Interviewer: The target is an AlpA family transcriptional regulator from Enterobacterales: MPKTRSDLTEDSLIDLKYITNDSGFTAKYFYSLIKRGEFPIPIKLGRSSRWLLKDYSEWKARHIGRRDSRQRLK

The starting antibody Fv, numbered sequentially along each of its heavy (H:) and light (L:) chains, is: VH: QVQLVQSGAEVKKPGASVKVSCKASGYTSTDYIINWVRQAPGQGLEWMGEIFIKLDWTYYDEKFQGRVTMTRDTSISTAYMELSRLRSDDTAVYYCARDTIDEDSDDHYWGQGTTVTVSS VL: DIQMTQSPSFLSASVGDRVTITCRASQSVKSHLAWYQQKPEKAPKRLIYKASNLQSGVPSRFSGSGSGTEFTLTISSLQPEDFATYYCQQEQNPPYTFGQGTKLEIK

Backbone model:
Amino acid sequence: MPKTRSDLTEDSLIDLKYITNDSGFTAKYFYSLIKRGEFPIPIKLGRSSRWLLKDYSEWKARHIGRRDSRQRLK
Amino acid sequence: QVQLVQSGAEVKKPGASVKVSCKASGYTSTDYIINWVRQAPGQGLEWMGEIFIKLDWTYYDEKFQGRVTMTRDTSISTAYMELSRLRSDDTAVYYCARDTIDEDSDDHYWGQGTTVTVSS
Amino acid sequence: DIQMTQSPSFLSASVGDRVTITCRASQSVKSHLAWYQQKPEKAPKRLIYKASNLQSGVPSRFSGSGSGTEFTLTISSLQPEDFATYYCQQEQNPPYTFGQGTKLEIK
Repeated sequence: MPKTRSDLTEDSLIDLKYITNDSGFTAKYFYSLIKRGEFPIPIKLGRSSRWLLKDYSEWKARHIGRRDSRQRLK
Repeated sequence: QVQLVQSGAEVKKPGASVKVSCKASGYTSTDYIINWVRQAPGQGLEWMGEIFIKLDWTYYDEKFQGRVTMTRDTSISTAYMELSRLRSDDTAVYYCARDTIDEDSDDHYWGQGTTVTVSS
Repeated sequence: DIQMTQSPSFLSASVGDRVTITCRASQSVKSHLAWYQQKPEKAPKRLIYKASNLQSGVPSRFSGSGSGTEFTLTISSLQPEDFATYYCQQEQNPPYTFGQGTKLEIK
């Protein structure tokens, strides 16, 4: 059963497909961030990686806040 | 030049497993992704999944979830794909393909393919 | 999953012709689209990455264009060695689906 946004909670586990679809960035972009330590560490479930929705949302909010600060100065 | 050399052809019975290897020769780093793609006789290309070699992170197409395992051994520059509970419709040529994580690079290599035949 | 539909499925053309193959995505893949050539019993060969970038070593008669949901591969002057099957692949969201292929026959 695929989850929709209306069914998700902050404790929901999401995968890379969700992240790429929601953010519009590619898996390669996120792999680069992970390599640099700039993206939340996933939870490994067997051979799969998952993220808490809240951790992804917090990462996303930090990027929006960073952009807002730049726009304010310029 | 990077080459990807895959293990040899396999003949399997239904219910068995197969493990295909993909060895990089020449200079390689670990900042790359191995994709596994298969092609049934007379059919198109079908993406199965990927592994980010540096961190051992995998993503599988749902149709293979629970039957496929992608692994690697960085000490010998080799990636593996194992498919279990084989059926006759798993008969295909299995390819590994390497991509860089740098989206602006054109580094891209394919293995020669490994034929897996599943028959009684 | 993002579906990729190629047209035409089969194409017959003469040496020297300009050939266009179209790939449509069921949702935007931005510019994350690759084109491959595959000859019988050979591994695919990437021709184009990120919609319009020509792979090193690929002849300049090949070009790619498009963004979002509609993409084209163009061969400006068809050569005998261009007999092959051509595939598009989206790389925006996993699973990274391929189109069904376009078989190009040379008259």

Designer: All structures and effects here are computed predictions, assessed at the binding interface, rather than measurements.

Interviewer: In what direction, if any, does H:p.Ile101Val move binding?

Designer: Downward, by prediction. H:Ile101, in CDR-H3, rests against the target's Tyr31. Valine is a carbon shorter and may reach that ring less well, but the variant has no reliably modelled pose to confirm this. Isoleucine stays.

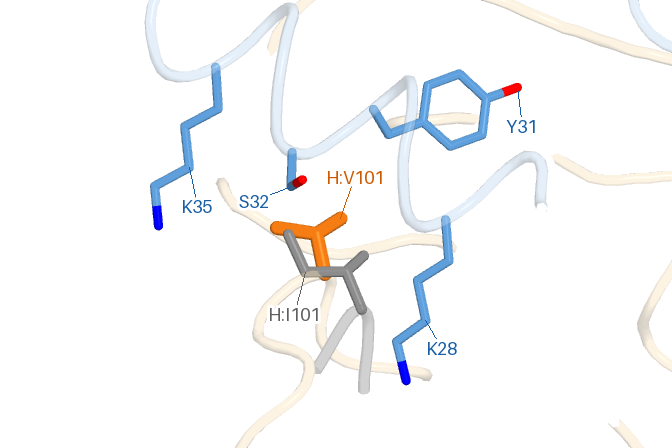
H:p.Ile101Val, with the old side chain in gray, the new in orange, and target Lys28, Tyr31, Ser32 and Lys35 in blue. Dashes in these pictures mark polar contacts in a single prediction; some don't hold up in repeat predictions, and the text doesn't count them.

Interviewer: Is H:p.Leu55Ala favourable or unfavourable for binding?

Designer: Favourable in the predictions, and it is carried forward. Both leucine and alanine at this CDR-H2 position lie against Ile34, on a target helix. Nearby, H:Trp57 gains contact with target Phe39, while L:Asn93 loses its packing against target Thr20. Perhaps the smaller side chain preserves the hydrophobic contact while letting the loop settle better.

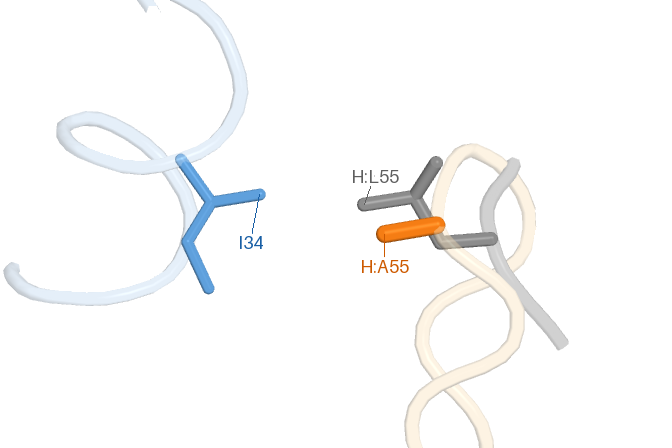
H:p.Leu55Ala beside target Ile34.

Interviewer: Does L:p.His32Asn help or harm binding?

Designer: Neither, really: predicted binding is level with the best design so far, so histidine remains. L:His32, in CDR-L1, leans on the target's Thr26, which the smaller asparagine only grazes. That packing seems to contribute little.

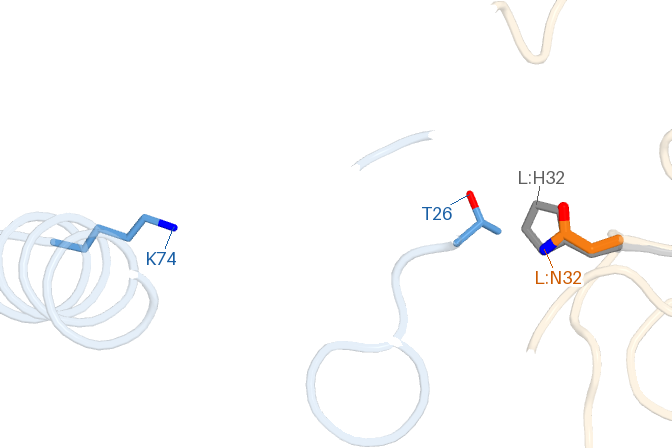
L:p.His32Asn with target Thr26 and Lys74.

Interviewer: Classify the effect of L:p.Asn93Tyr on affinity: enhancing, neutral or detrimental?

Designer: Neutral, as computed. L:Asn93, in CDR-L3, hydrogen-bonds to the target's Thr20 and the backbone of its Lys17. Tyrosine instead lies against target Thr20 and Asn21, so packing by the ring may offset the lost bonds. Asparagine is retained.

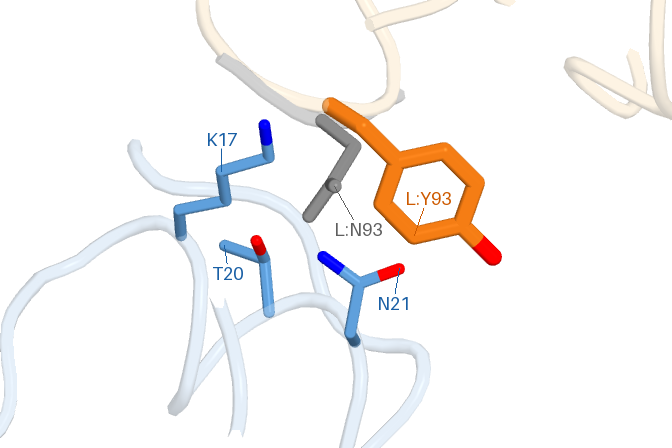
L:p.Asn93Tyr with target Lys17, Thr20 and Asn21.

Interviewer: What do you expect L:p.Gln27Ser to do to binding strength, if anything?

Designer: Probably nothing, the predictions say. L:Gln27, in CDR-L1, merely brushes the target's Asn21, and the shorter serine makes no consistent contact. There appears to be little to lose here, and the substitution is not kept.

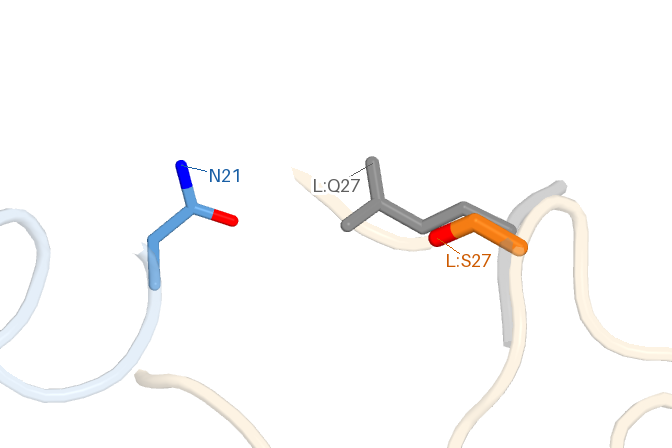
L:p.Gln27Ser near target Asn21.

Interviewer: Which way, if any, does H:p.Phe52Tyr shift binding?

Designer: Predicted binding stays put. Either aromatic ring at this CDR-H2 position sits against the target's Tyr31. The added hydroxyl finds no hydrogen-bond partner on the target, which may be why it brings nothing. Phenylalanine stays.

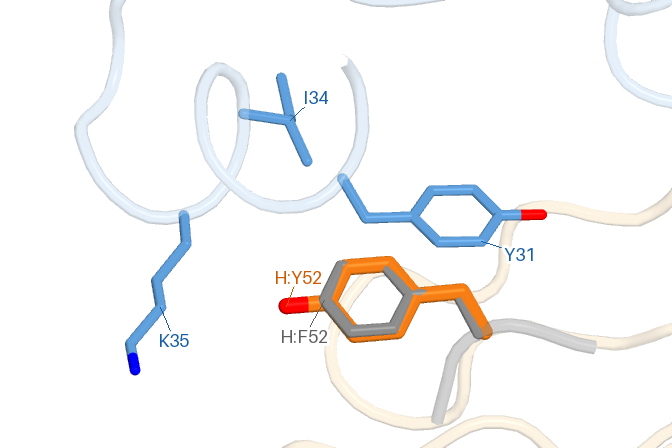
H:p.Phe52Tyr with target Tyr31, Ile34 and Lys35.

Interviewer: State whether H:p.Glu50Val is favourable or unfavourable.

Designer: Strongly unfavourable, as modelled, so it is dropped. H:Glu50, in CDR-H2, both presses against the target's Tyr31 and hydrogen-bonds to it, and a carboxylate is a good acceptor for a tyrosine hydroxyl. Valine's short, nonpolar side chain cannot make that bond. This is a plausible cause, although the variant's position on the target is uncertain.

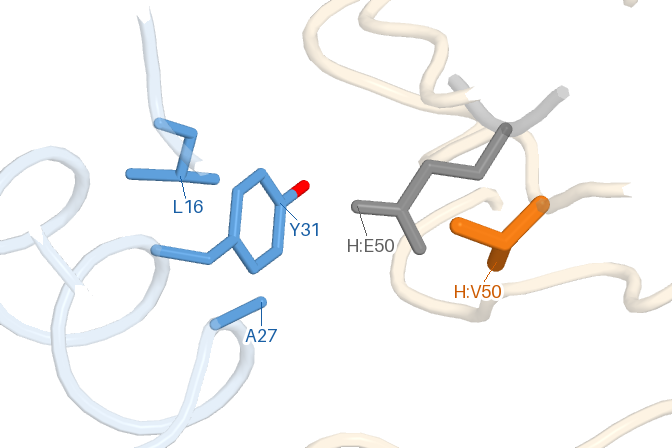
H:p.Glu50Val with target Leu16, Ala27 and Tyr31.

Interviewer: Tell me plainly whether H:p.Asp31Gln helps or harms.

Designer: It harms predicted binding badly. H:Asp31, in CDR-H1, lies against the target's Lys35 and forms a salt bridge with it. Glutamine is polar too, but longer and uncharged, and no dependable pose emerges with it. I infer that the charge pairing matters. Aspartate remains.

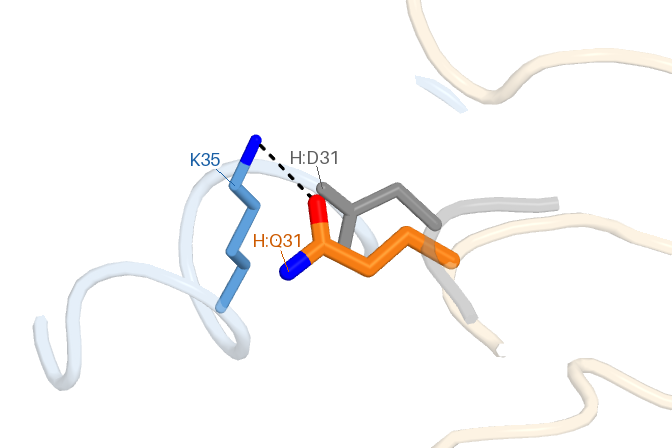
H:p.Asp31Gln beside target Lys35.

Interviewer: Is L:p.Glu91Tyr enhancing, neutral or detrimental for affinity?

Designer: Neutral, by prediction. Exchanging an acid for an aromatic ring is a big chemical change, but both residues at this CDR-L3 position only skim the target's Thr26, probably too lightly for their chemistry to matter. Glutamate is kept.

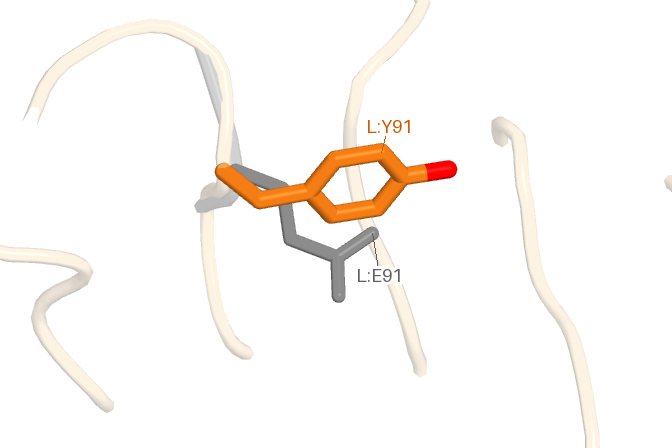
L:p.Glu91Tyr, with no target residue close enough to be drawn.

Interviewer: What would you expect H:p.Glu50Arg to do to binding strength?

Designer: Probably weaken it greatly, going by the predictions. Arginine puts a long, positive hydrogen-bond donor where glutamate offers an acceptor to the target's Tyr31. The variant cannot be placed with confidence, so its contacts are unknown. Together with the valine result, this suggests a need for glutamate's particular reach and chemistry, and glutamate stays.

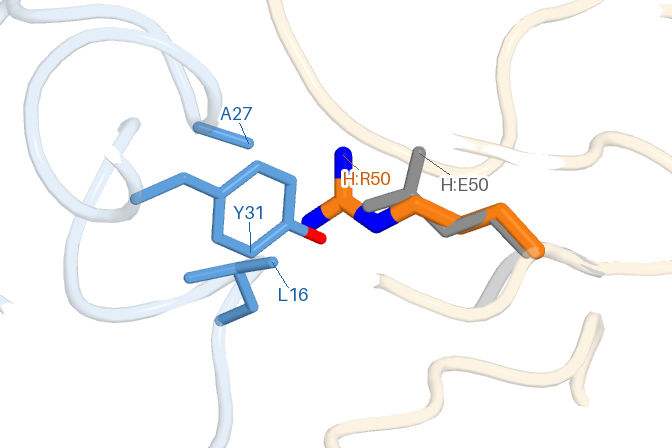
H:p.Glu50Arg laid onto the earlier design's pose, with target Leu16, Ala27 and Tyr31.

Interviewer: In what direction, if any, does H:p.Trp57Val move binding?

Designer: Sharply upward in the predictions, and it joins H:p.Leu55Ala in the best design so far. H:Trp57, in CDR-H2, spans a hydrophobic target patch of Tyr31, Ile34, Phe39, Pro42 and Trp51. Valine keeps only Tyr31, Pro42 and Trp51, but new hydrogen bonds link H:Thr58 to target Ser49 and L:Asn93 to target Asn21. A compact side chain may cover enough of the patch while letting the rest of the interface fit more closely.

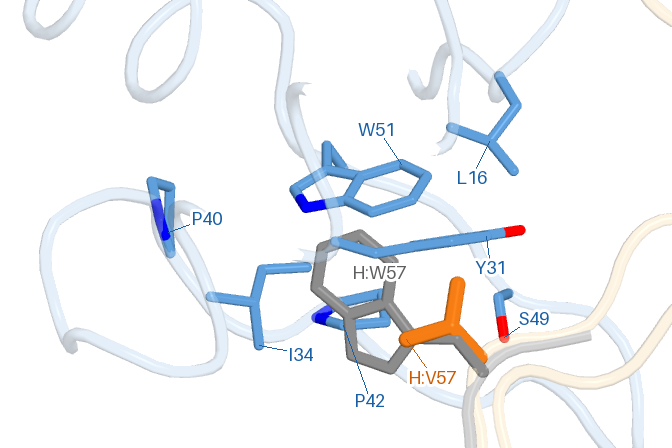
H:p.Trp57Val with target Leu16, Tyr31, Ile34, Pro40, Pro42, Ser49 and Trp51.

Interviewer: Is L:p.Asn93Asp favourable or unfavourable?

Designer: Neither; it looks neutral as computed. L:Asn93 now hydrogen-bonds to the target's Thr20 and Asn21. The similarly shaped aspartate keeps the Thr20 bond, rests against Asn21 and bonds to its backbone, while the backbone of L:Pro94 gains a bond to target Lys17. As with tyrosine, the contacts rearrange without a clear benefit, so asparagine remains.

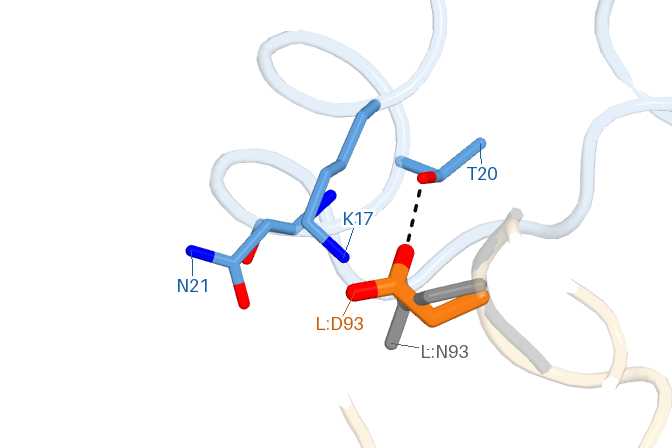
L:p.Asn93Asp with target Lys17, Thr20 and Asn21.

Interviewer: Does L:p.Lys30Thr help or harm?

Designer: Neither, according to the predictions. L:Lys30, in CDR-L1, hydrogen-bonds to the backbone of Gly24 in a target loop, whereas the shorter threonine has no lasting contact. That bond may be worth little because water can replace it. This step leaves the design unchanged.

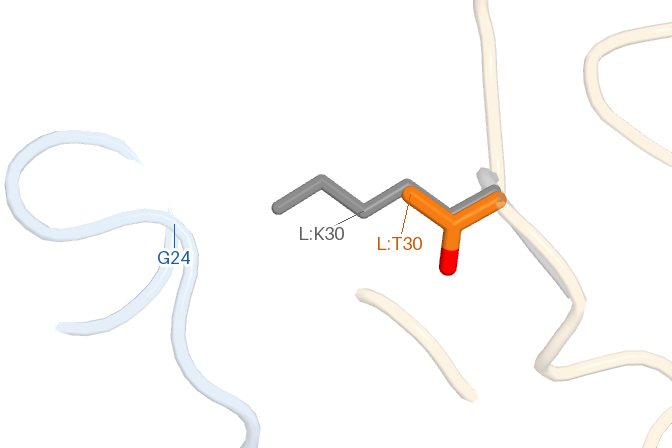
L:p.Lys30Thr near target Gly24.

Interviewer: Classify H:p.Thr100Ser: enhancing, neutral or detrimental?

Designer: Neutral for modelled affinity. This CDR-H3 residue bonds to the target's Lys28 through its own backbone, and serine does the same, so threonine's methyl group seems dispensable. L:Asn93 gains a bond to the backbone of target Thr20, to no evident advantage. Threonine stays.

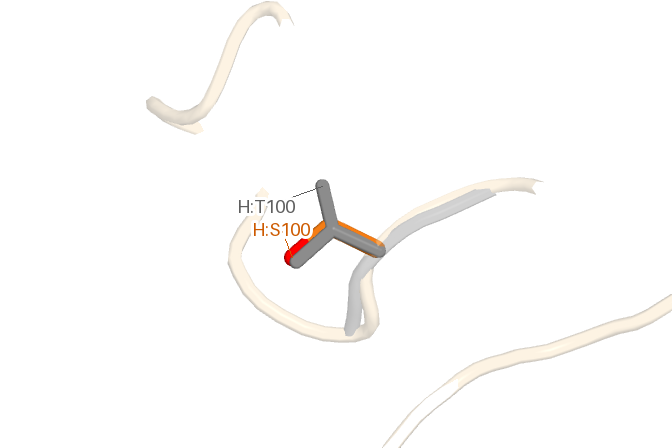
H:p.Thr100Ser, with no target residue near enough to be drawn.

Interviewer: What do you expect H:p.Val57Tyr to do to binding strength?

Designer: Probably weaken it a great deal, as predicted, so valine is kept. Tyrosine leaves the target's Tyr31, Pro42 and Trp51 for its Leu16 and Ser49. Both H:Ile33 and H:Glu50 lose their packing against target Tyr31, and the glutamate's hydrogen bond goes too. Since tryptophan also fares far worse than valine, a bulky ring here seems to disturb the surrounding fit.

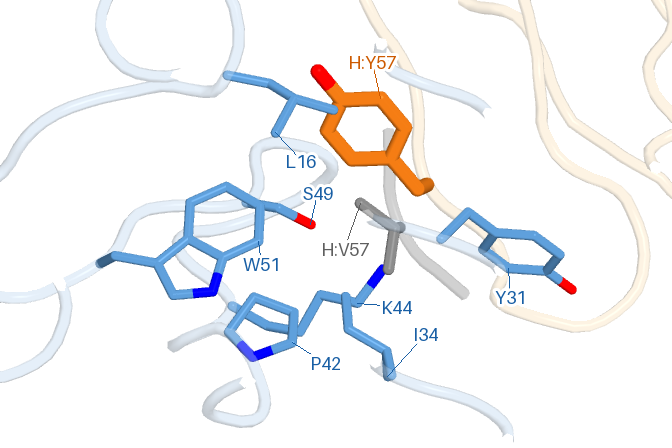
H:p.Val57Tyr with target Leu16, Tyr31, Ile34, Pro42, Lys44, Ser49 and Trp51.

Interviewer: Which design is best overall?

Designer: The one carrying H:p.Leu55Ala/H:p.Trp57Val. Its predicted binding is far better than the starting design's, and its interface is modelled with confidence. Its sequence is: VH: QVQLVQSGAEVKKPGASVKVSCKASGYTSTDYIINWVRQAPGQGLEWMGEIFIKADVTYYDEKFQGRVTMTRDTSISTAYMELSRLRSDDTAVYYCARDTIDEDSDDHYWGQGTTVTVSS VL: DIQMTQSPSFLSASVGDRVTITCRASQSVKSHLAWYQQKPEKAPKRLIYKASNLQSGVPSRFSGSGSGTEFTLTISSLQPEDFATYYCQQEQNPPYTFGQGTKLEIK

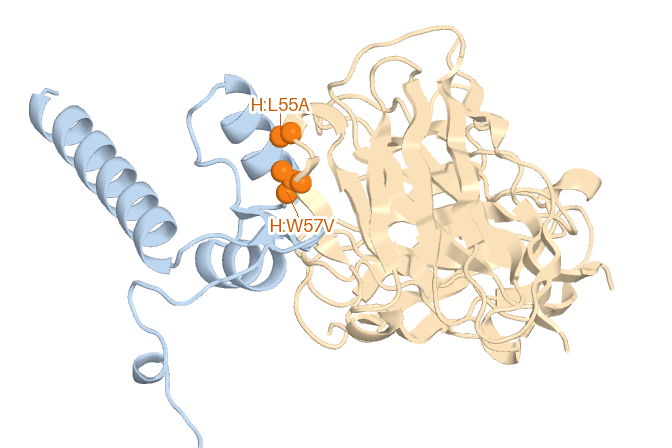
The whole final complex, with the target pale blue, the binder pale orange and the side chains that differ from the start as orange spheres.

Interviewer: What does this target want from a binder?

Designer: The predictions favour a close fit around the target's helical Tyr31, with hydrophobic side chains at H:Ile33 and H:Ile101, an aromatic ring at H:Phe52 and a hydrogen-bonding carboxylate at H:Glu50. They also favour acids opposite the nearby lysines: H:Asp31 pairs with target Lys35, and H:Asp99 with target Lys28, although no step tests H:Asp99 or H:Ile33.

In CDR-H2 they prefer small nonpolar residues, H:Ala55 and H:Val57, the latter against target Tyr31, Pro42 and Trp51, with H:Thr58 alongside bonding to target Lys44, Ser49 and the Arg47 backbone. The light-chain positions tried tolerate their substitutions without improving. What the predictions advise against is an aromatic ring in place of H:Val57, shortening H:Ile101, and giving up the acid at H:Asp31 or H:Glu50.